# Side-chain changes in a nanobody against a cupin domain-containing protein

The target was a cupin domain-containing protein from the Terrabacteria group.

Target sequence: MFPVGNPNVAYEKYFTGRTFLAPLTSGQSMGVANVTFIDGAHTFWHIHHGTCQILVAESGSGYVQIWGQEPVELIPGVVFTVPEGVKHWHGAAPGKMMQHLSIMQSNSEVSTEWLEPVDAKFFESLRK

Starting nanobody, numbered sequentially along the chain: EVQLVESGGGLVQAGGSLRLSCVASGIISSDSLMAWYRQPPGNERDWVATIVDGIIRYADSVKGRFTVSRDNAKNTLYLQMNSLEPEDTATYYCWDEDRFIWGQGTLVTVSS

This is the structural model for those sequences.
């Protein structure tokens, strides 16, 4: 089990709901963090430039969705790779918690482009 | 190569103050998510404070004693530490969440 870490302040600007972030690595070419999503918390749509993002689902249930495609369920054991430069969102399913590892390159050429919130009616429709 | 370099650490008596700097080799814009973490001897790296755009948040253990500020023209993030306690002893690290890069750290030792 990975540490939950501390409140992810990005949730106040780029996320719907509350999340926690625990950076797990330091000072190398690959960054790994544990991200915990509380009660349906999820990111806005966004793009990672200069890196892909590998999501390793470890607990709870949630989704990742590439723009223009159907959401893919994130349940423990699922590994999903978001290609570099691809618009996507991810987080917990409505009413659920979810934890995943986030693996990305760690260097000065990486950046994140934050976009619009996930449509609330669409998100709620993912409730099971 | 973009690097983060912390400075300003040292030995200080309890109740004292210290100001840390984190200089980035690239541009730090006001919408970049930057943070301070600290690692006490023999422990995990703990969150201290984060700044993104105009939003600043502090860990409960430092709230009211520590202040984060950013000088975008100098690509520098600051941590002003007041009313220091022995429990504040740690290596302090600057963190850039967007690039997932750490500085090399600066050691702060608070003697009783």
């Amino acid at each position: 089990m990975f540490p939950v870490g501390n409140p992810n302040v990005a949730y106040e600007k780029y996320f719907t709901g509350r999340t926690f972030l625990a950076p797990l690595t330091s000072g190398q070419s690959m960054g790994v963090a544990n991200v915990t999503f509380i009660d349906g918390a999820h990111t806005f749509w966004h793009i990672h430039h200069g890196t892909c993002q590998i999501l390793v689902a470890e607990s709870g249930s949630g989704y990742v969705q590439i723009w223009g495609q159907e959401p893919v369920e994130l349940i423990p054991g699922v590994v999903f790779t978001v290609p570099e430069g691809v618009k996507h969102w991810h987080g917990a399913a409505p009413g659920k918690m979810m934890q995943h590892l986030s693996i990305m390159q760690s260097n000065s050429e990486v950046s994140t482009e934050w976009l619009e919130p996930v449509d609330a009616k669409f998100f709620e429709s993912l409730r099971k | 190569e973009v690097q983060l370099v912390e400075s300003g650490g040292g030995l200080v008596q309890a109740g004292g103050s210290l100001r840390l700097s984190c200089v980035a080799s690239g541009i730090i814009s006001s919408d970049s998510l930057m943070a301070w973490y600290r690692q006490p001897p023999g422990n995990e790296r703990d969150w201290v404070a984060t700044i993104v755009d105009g939003i600043i948040r502090y860990a409960d253990s430092v709230k009211g004693r520590f202040t984060v500020s950013r000088d975008n023209a100098k690509n520098t993030l600051y941590l002003q530490m007041n009313s220091l306690e022995p429990e504040d002893t740690a290596t302090y690290y600057c963190w850039d969440e967007d690039r997932f890069i750490w500085g090399q750290g600066t050691l702060v030792t608070v003697s009783s």

All structures and binding outcomes described here were predicted by computation, and none was measured.

## Binder position 57 in CDR2

The first variant, R57→I, likely lost heavily on binding against the template, meaning the best design so far. Binder R57 had rested against target V9 and formed a salt bridge with target E12, both in a helix. Isoleucine offers a nonpolar surface but no positive charge, and the variant could not be placed reliably on the target. The arginine's reach and charge may both have mattered.

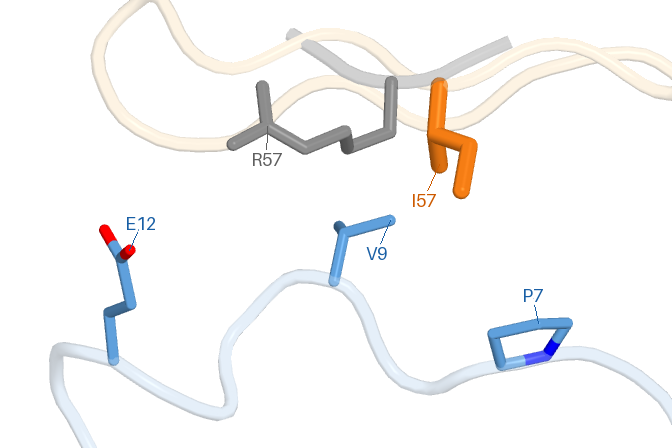
R57→I beside target P7, V9 and E12, with the old side chain in gray, the new one in orange and target residues in blue. These views use one predicted model apiece and draw its polar contacts as dashes; the discussion ignores those that don't recur across predictions.

## CDR3 and the strands and loops it faces

Predicted binding for the F100→D variant was far weaker than for the template. The ring of binder F100 had lain against target P23, G31, V32 and S106, while its backbone hydrogen-bonded to S106. With aspartate, no dependable binding arrangement emerged. A short, charged side chain is costly to take out of water and presumably could not cover this largely nonpolar patch.

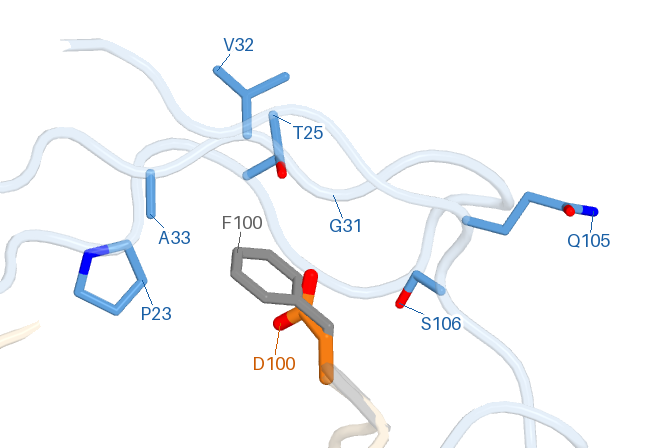
F100→D near target P23, G31, V32 and S106.

In terms of binding the target, F100→Y presumably made the binder inferior to the template. Tyrosine kept the contacts with target G31 and S106, including the backbone hydrogen bond, reached A33 and M104, and formed a hydrogen bond to S102. However, it left P23 and V32. Accommodating the hydroxyl may have drawn the ring away from a better nonpolar fit.

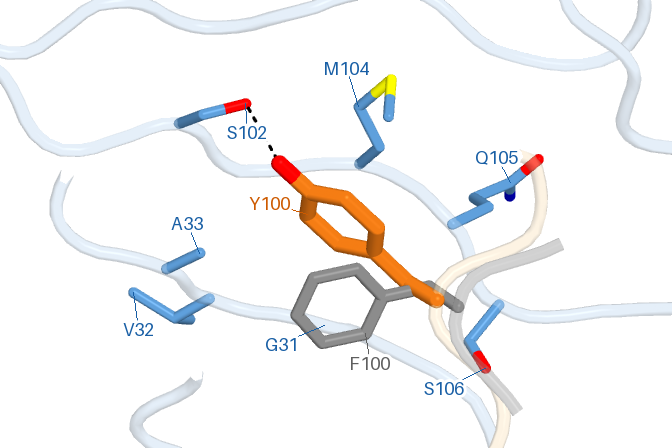
F100→Y among target G31, A33, S102, M104 and S106.

Against the template, E97→Q likely won on binding. Binder E97 had touched target L21, and glutamine kept that contact while adding a hydrogen bond to target N8. Elsewhere, binder R57 gained a hydrogen bond to target Y11. Glutamine is about the size of glutamate, but it is neutral and can donate hydrogen bonds, which plausibly suited a position between a leucine and an asparagine. The Q97 variant became the template.

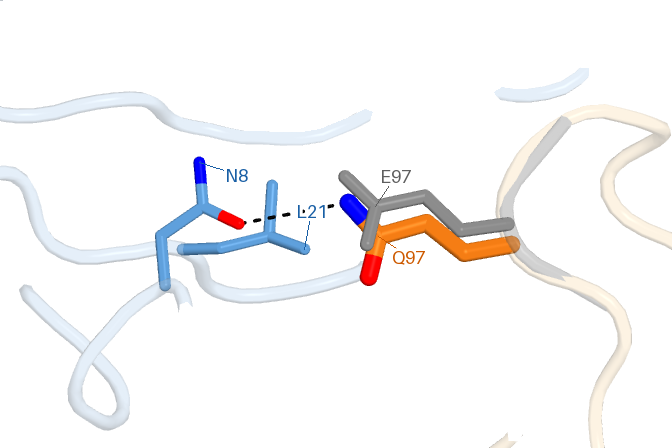
E97→Q next to target N8 and L21.

Binding strength for F100→Y, now made alongside Q97, was predicted to be lower than for the template. The tyrosine again reached target M104 and hydrogen-bonded to S102, this time keeping V32 but still leaving P23. Binder R99 gained contact with target V110, whereas binder R57 lost its bond to Y11 and binder I101 lost touch with S108. Both tyrosine variants gave up P23, suggesting that this contact was worth more than the added hydrogen bond.

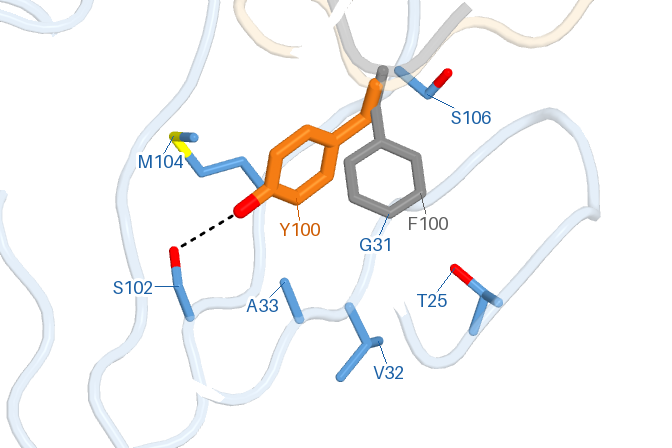
F100→Y in the Q97 background, near target G31, V32, S102, M104 and S106.

I101→H presumably made the binder far inferior to the template at binding the target. Binder I101 had lain along the target loop residues N107 and S108, and the histidine variant had no reliable placement. Although those loop residues are polar, their carbon atoms can still support a hydrophobic neighbor. A more polar ring may have served poorly there, but the old contacts alone did not explain so large a change.

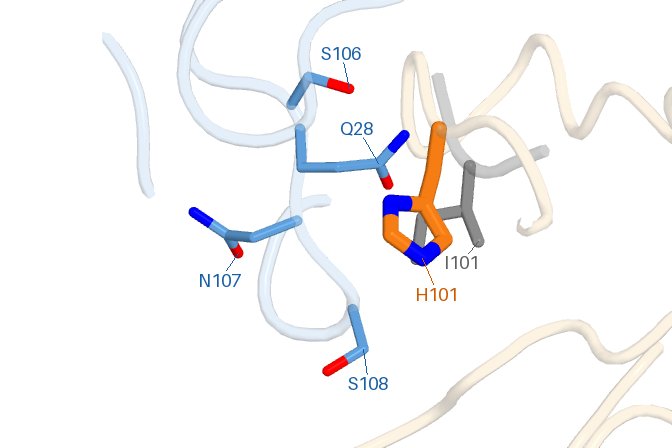
I101→H beside target Q28, S106, N107 and S108.

Against the template, W95→Y likely lost on binding by a wide margin. Binder W95 in CDR3 had spanned target L21 and P23, whereas the smaller tyrosine ring reached only P23. Binder F100 also came away from P23 and V32 and met M104, and binder R57 lost its bond to Y11. The broad tryptophan ring probably both covered the strand and helped to seat F100.

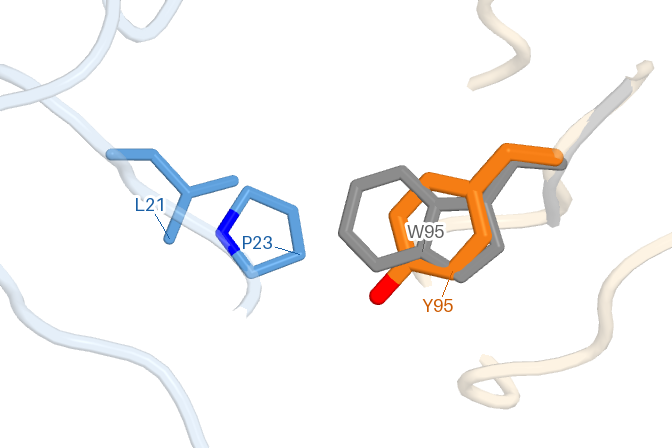
W95→Y over target L21 and P23.

Predicted binding for the F100→L variant was much lower than for the template. The phenylalanine had contacted target P23, G31, V32 and S106, but with leucine the complex could not be modelled with confidence. Since leucine is also hydrophobic, that property alone seemed insufficient. The site apparently favored a flat ring, which can lie close against a proline and the exposed backbone of a glycine.

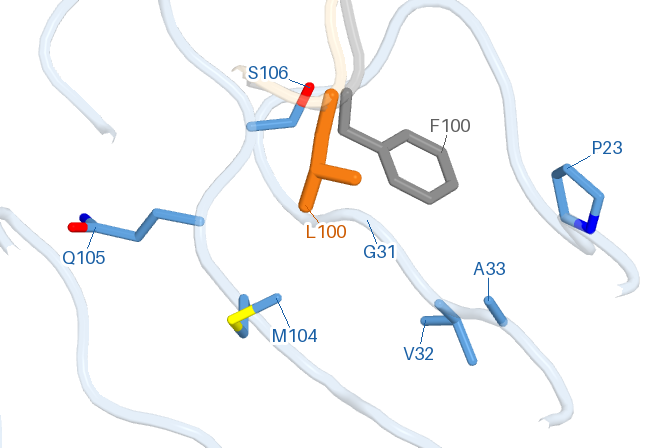
F100→L near target P23, G31, V32 and S106.

## Binder position 52 by the target helix

For binding the target, V52→E presumably left the binder far behind the template. Binder V52 in CDR2 had only grazed target V9, yet the glutamate variant gave no trustworthy complex. Placing a longer, charged side chain beside the nonpolar V9 and A10 may have caused crowding or shielded the charge from water. A residue that makes little contact can still leave little freedom for substitution.

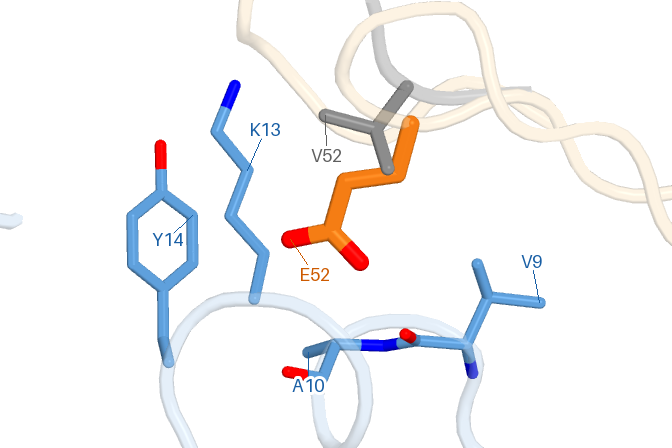
V52→E, with the variant laid onto the earlier design's pose, near target V9, A10, K13 and Y14.

## Binder position 100 in CDR3

Against the template, which now carried Q97, F100→D likely lost badly on binding. As before, aspartate replaced the ring that had covered target P23, G31 and V32, and no convincing placement was found. The gain predicted for Q97 evidently could not make up for it.

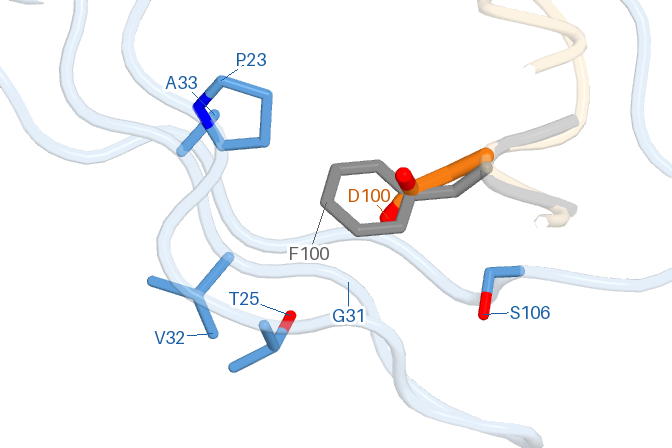
F100→D in the Q97 background, near target P23, G31, V32 and S106.

## CDR2 and CDR1 on the helix side

Binding strength for the R57→T variant was computed to be lower than for the template. Binder R57 had contacted target V9, hydrogen-bonded to Y11 and formed the salt bridge with E12, while threonine merely brushed V9. Binder T50 and I55 also lost their contacts with V9 and E12, respectively, although binder V52 gained A10. Neither isoleucine nor threonine can supply a long reach to E12 with a positive charge, which plausibly accounted for both results.

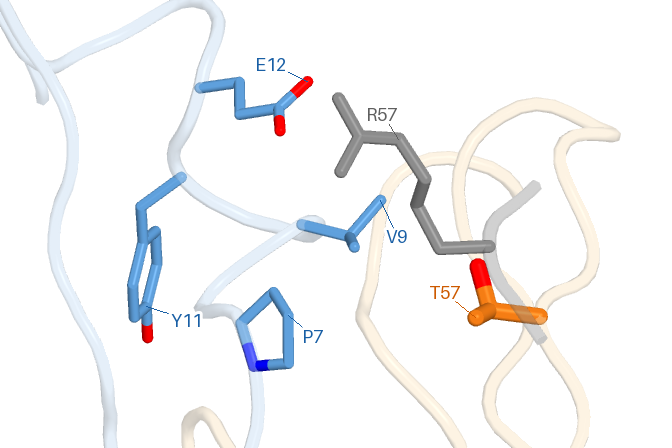
R57→T beside target P7, V9, Y11 and E12.

In terms of binding the target, L33→F presumably left the binder on par with the template. Binder L33 in CDR1 had touched target A10, and phenylalanine extended this to Y11 and Y14. Binder T50 and V52 also met A10, and binder D98 hydrogen-bonded to Y11. In exchange, the binder lost the I55 contact with E12, the R57 bond to Y11 and the I101 contact with S108. The larger ring seemed to redistribute contacts without a net benefit, and the mutation was not kept.

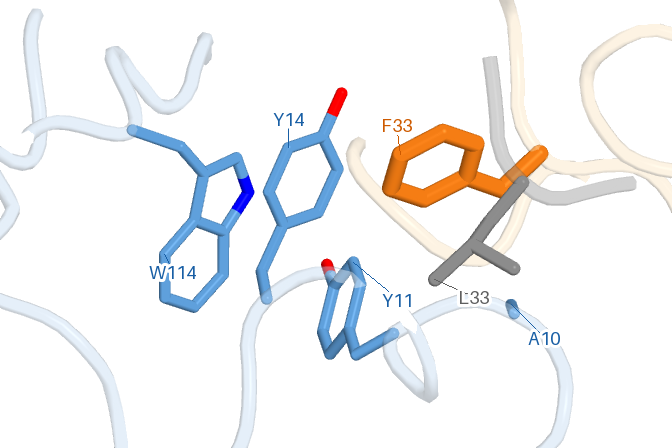
L33→F near target A10, Y11, Y14 and W114.

Against the template, S29→I likely came out ahead on binding. Neither serine nor isoleucine at this CDR1 position made a lasting contact with the target. Elsewhere, binder I27 came against target S108, L33 against Y11 and T50 against A10. The I55 contact with E12 disappeared, as did the hydrogen bonds from R57 to Y11 and from Q97 to N8. Isoleucine may have changed how CDR1 sat, though the contacts did not establish a cause. This variant, carrying I29 and Q97, became the template.

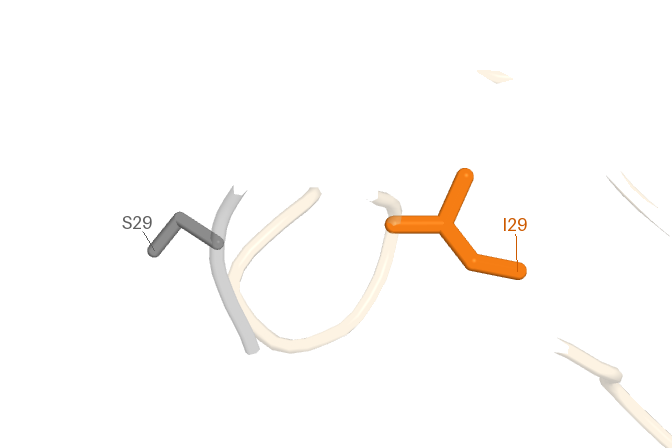
S29→I, with the old binder laid onto the new pose and no target residue close enough to be drawn.

## CDR3 along the target loop and strands

Predicted binding for the I101→W variant was about level with the template. Binder I101 had touched target N107, and tryptophan added Q28 and S106. Binder Q97 regained its bond to N8, but binder I27 left S108 and binder R99 lost its backbone hydrogen bond with N107. Bulk alone was therefore an unlikely explanation for the histidine result, and a large nonpolar surface may have been what mattered. The template kept I101.

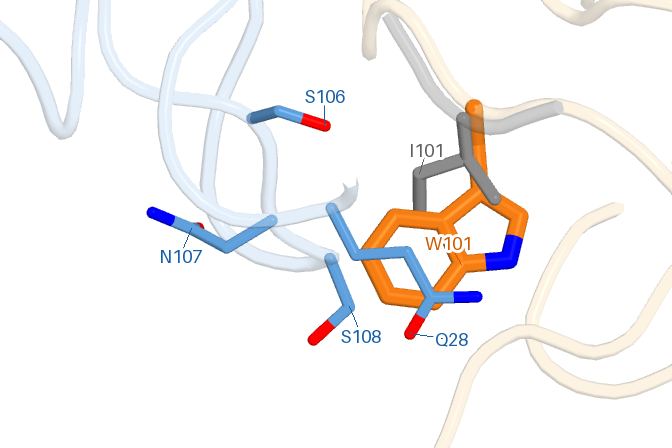
I101→W beside target Q28, S106, N107 and S108.

F100→K presumably made the binder far inferior to the template at binding the target. Lysine replaced the ring lying on target P23, G31 and V32 with a flexible, positively charged chain, and no reliable complex resulted. Together with the aspartate variants, this suggested that neither sign of charge could stand in for the aromatic ring.

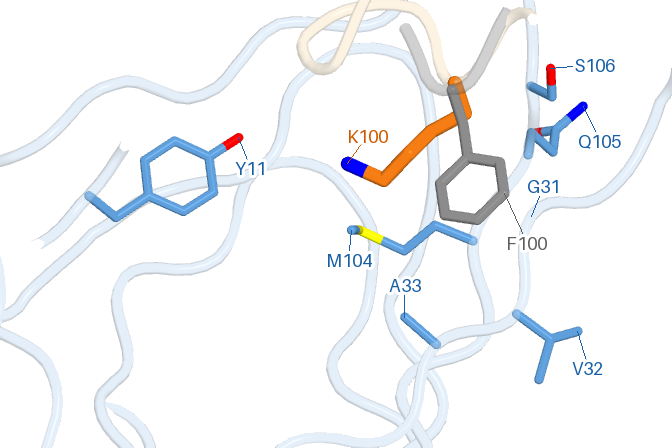
F100→K, with the variant laid onto the earlier design's pose, near target G31, V32, A33, M104 and S106.

## CDR1 and CDR2 around the helix and loop

Against the template, L33→I likely won on binding. Binder L33 had by then been touching target A10 and Y11, whereas isoleucine only skimmed A10. Binder V52 gained contact with V9, I55 returned to E12, and Q97 recovered its bond to N8. The T50 contact with A10 was lost, along with the hydrogen bonds from D98 to Y11 and from R99 to the N107 backbone.

Isoleucine branches closer to the backbone than leucine does, which may have let neighboring binder residues settle against the helix. As with phenylalanine, the amount of direct contact at position 33 was a poor guide to the outcome. I33 joined I29 and Q97 in the template.

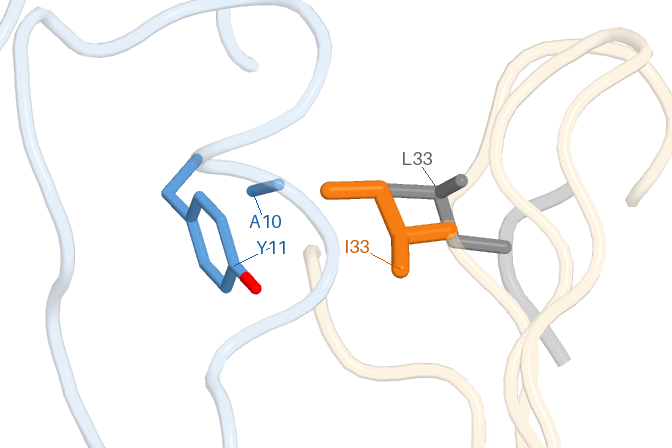
L33→I next to target A10 and Y11.

Binding strength for the I55→N variant seemed, by prediction, level with the template. Binder I55 in CDR2 had leaned on target E12 and K13, while asparagine held no persistent contact. Binder I33 and D98 gained interactions with Y11, and R99 recovered its backbone bond with N107, but V52 left V9 and Q97 left N8 and L21. These shifts may have offset one another, and the isoleucine's own contact appeared dispensable. The mutation was not carried forward.

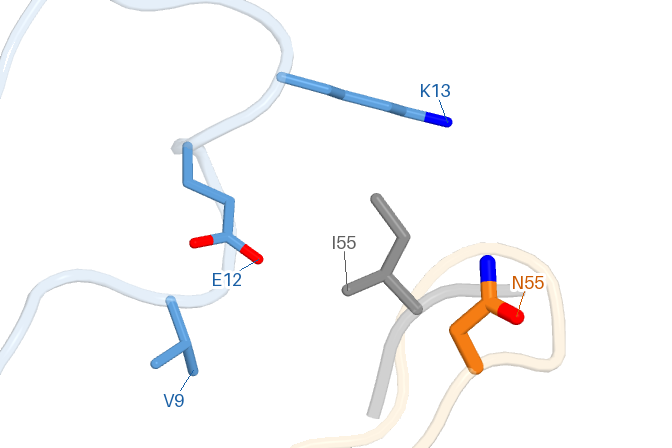
I55→N beside target V9, E12 and K13.

For binding the target, I27→L presumably put the binder on an equal footing with the template. Binder I27 in CDR1 had rested against target S108, and leucine made only a faint contact there, while binder R99 regained its backbone bond with N107. This position seemed to accept either hydrophobic shape, and I27 stayed in the template.

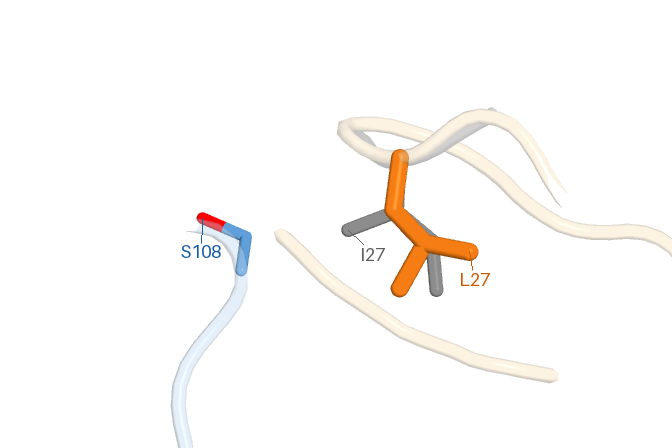
I27→L next to target S108.

Against the template, G54→T likely won on binding. Neither residue at this CDR2 position contacted the target consistently, and no contacts changed elsewhere, so the interface did not explain the gain. Threonine restricts the backbone more than glycine and might have steadied the loop carrying binder D53, which formed a salt bridge with target K13. The mutation was kept.

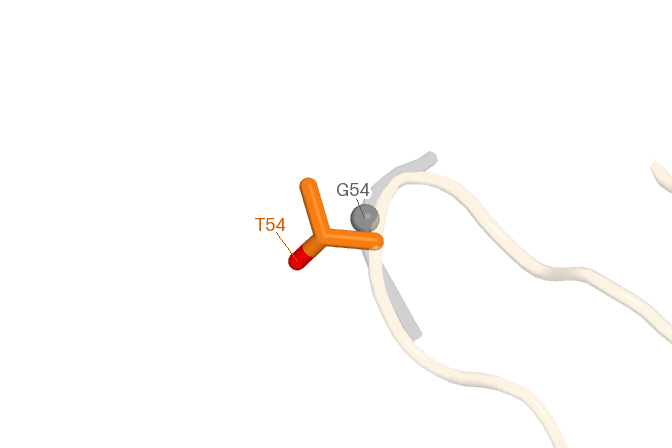
G54→T, with no target residue close enough to be drawn.

## The whole interface

The best design overall combined S29→I, L33→I, G54→T and E97→Q. It was predicted to bind far better than the starting nanobody, and its interface was modelled with confidence.

Final sequence: EVQLVESGGGLVQAGGSLRLSCVASGIIISDSIMAWYRQPPGNERDWVATIVDTIIRYADSVKGRFTVSRDNAKNTLYLQMNSLEPEDTATYYCWDQDRFIWGQGTLVTVSS

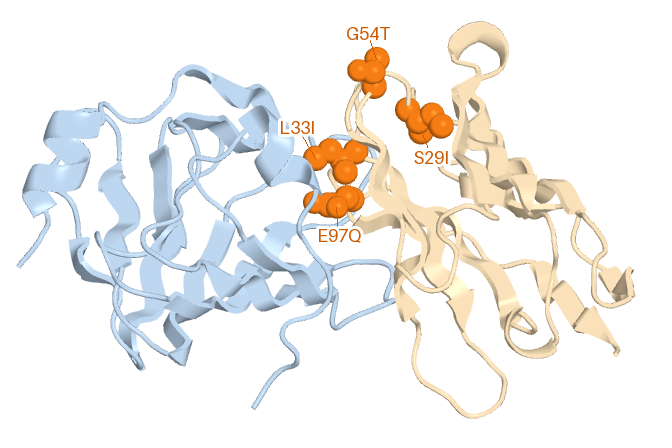
The whole final complex, with the target in pale blue, the binder in pale orange and the side chains that differ from the start as orange spheres.

The predictions favored broad aromatic side chains over the target's strands: binder W95 across L21 and P23, and binder F100 against P23, G31 and V32, with its backbone bonded to S106. Binder Y37 and W102 also contacted P23, and W47 covered N6 and P7, although these framework residues were never varied. Neutral glutamine was preferred to glutamate at binder position 97, between target N8 and L21, and position 101 accepted isoleucine or tryptophan beside N107.

At the target's helix, the predictions favored a long, positive R57 reaching E12, with compact nonpolar side chains at binder positions 33 and 52 beside A10 and V9. The salt bridge from binder D53 to K13 was present in the starting and final designs but went untested. Binder I29 and T54 were favored without steady target contact, while positions 27 and 55 tolerated the changes tried.

The predictions argued against charge at binder position 100, where even leucine or tyrosine fell short of phenylalanine. They also disfavored glutamate at 52, a short neutral side chain at 57, the smaller tyrosine ring at 95 and histidine at 101.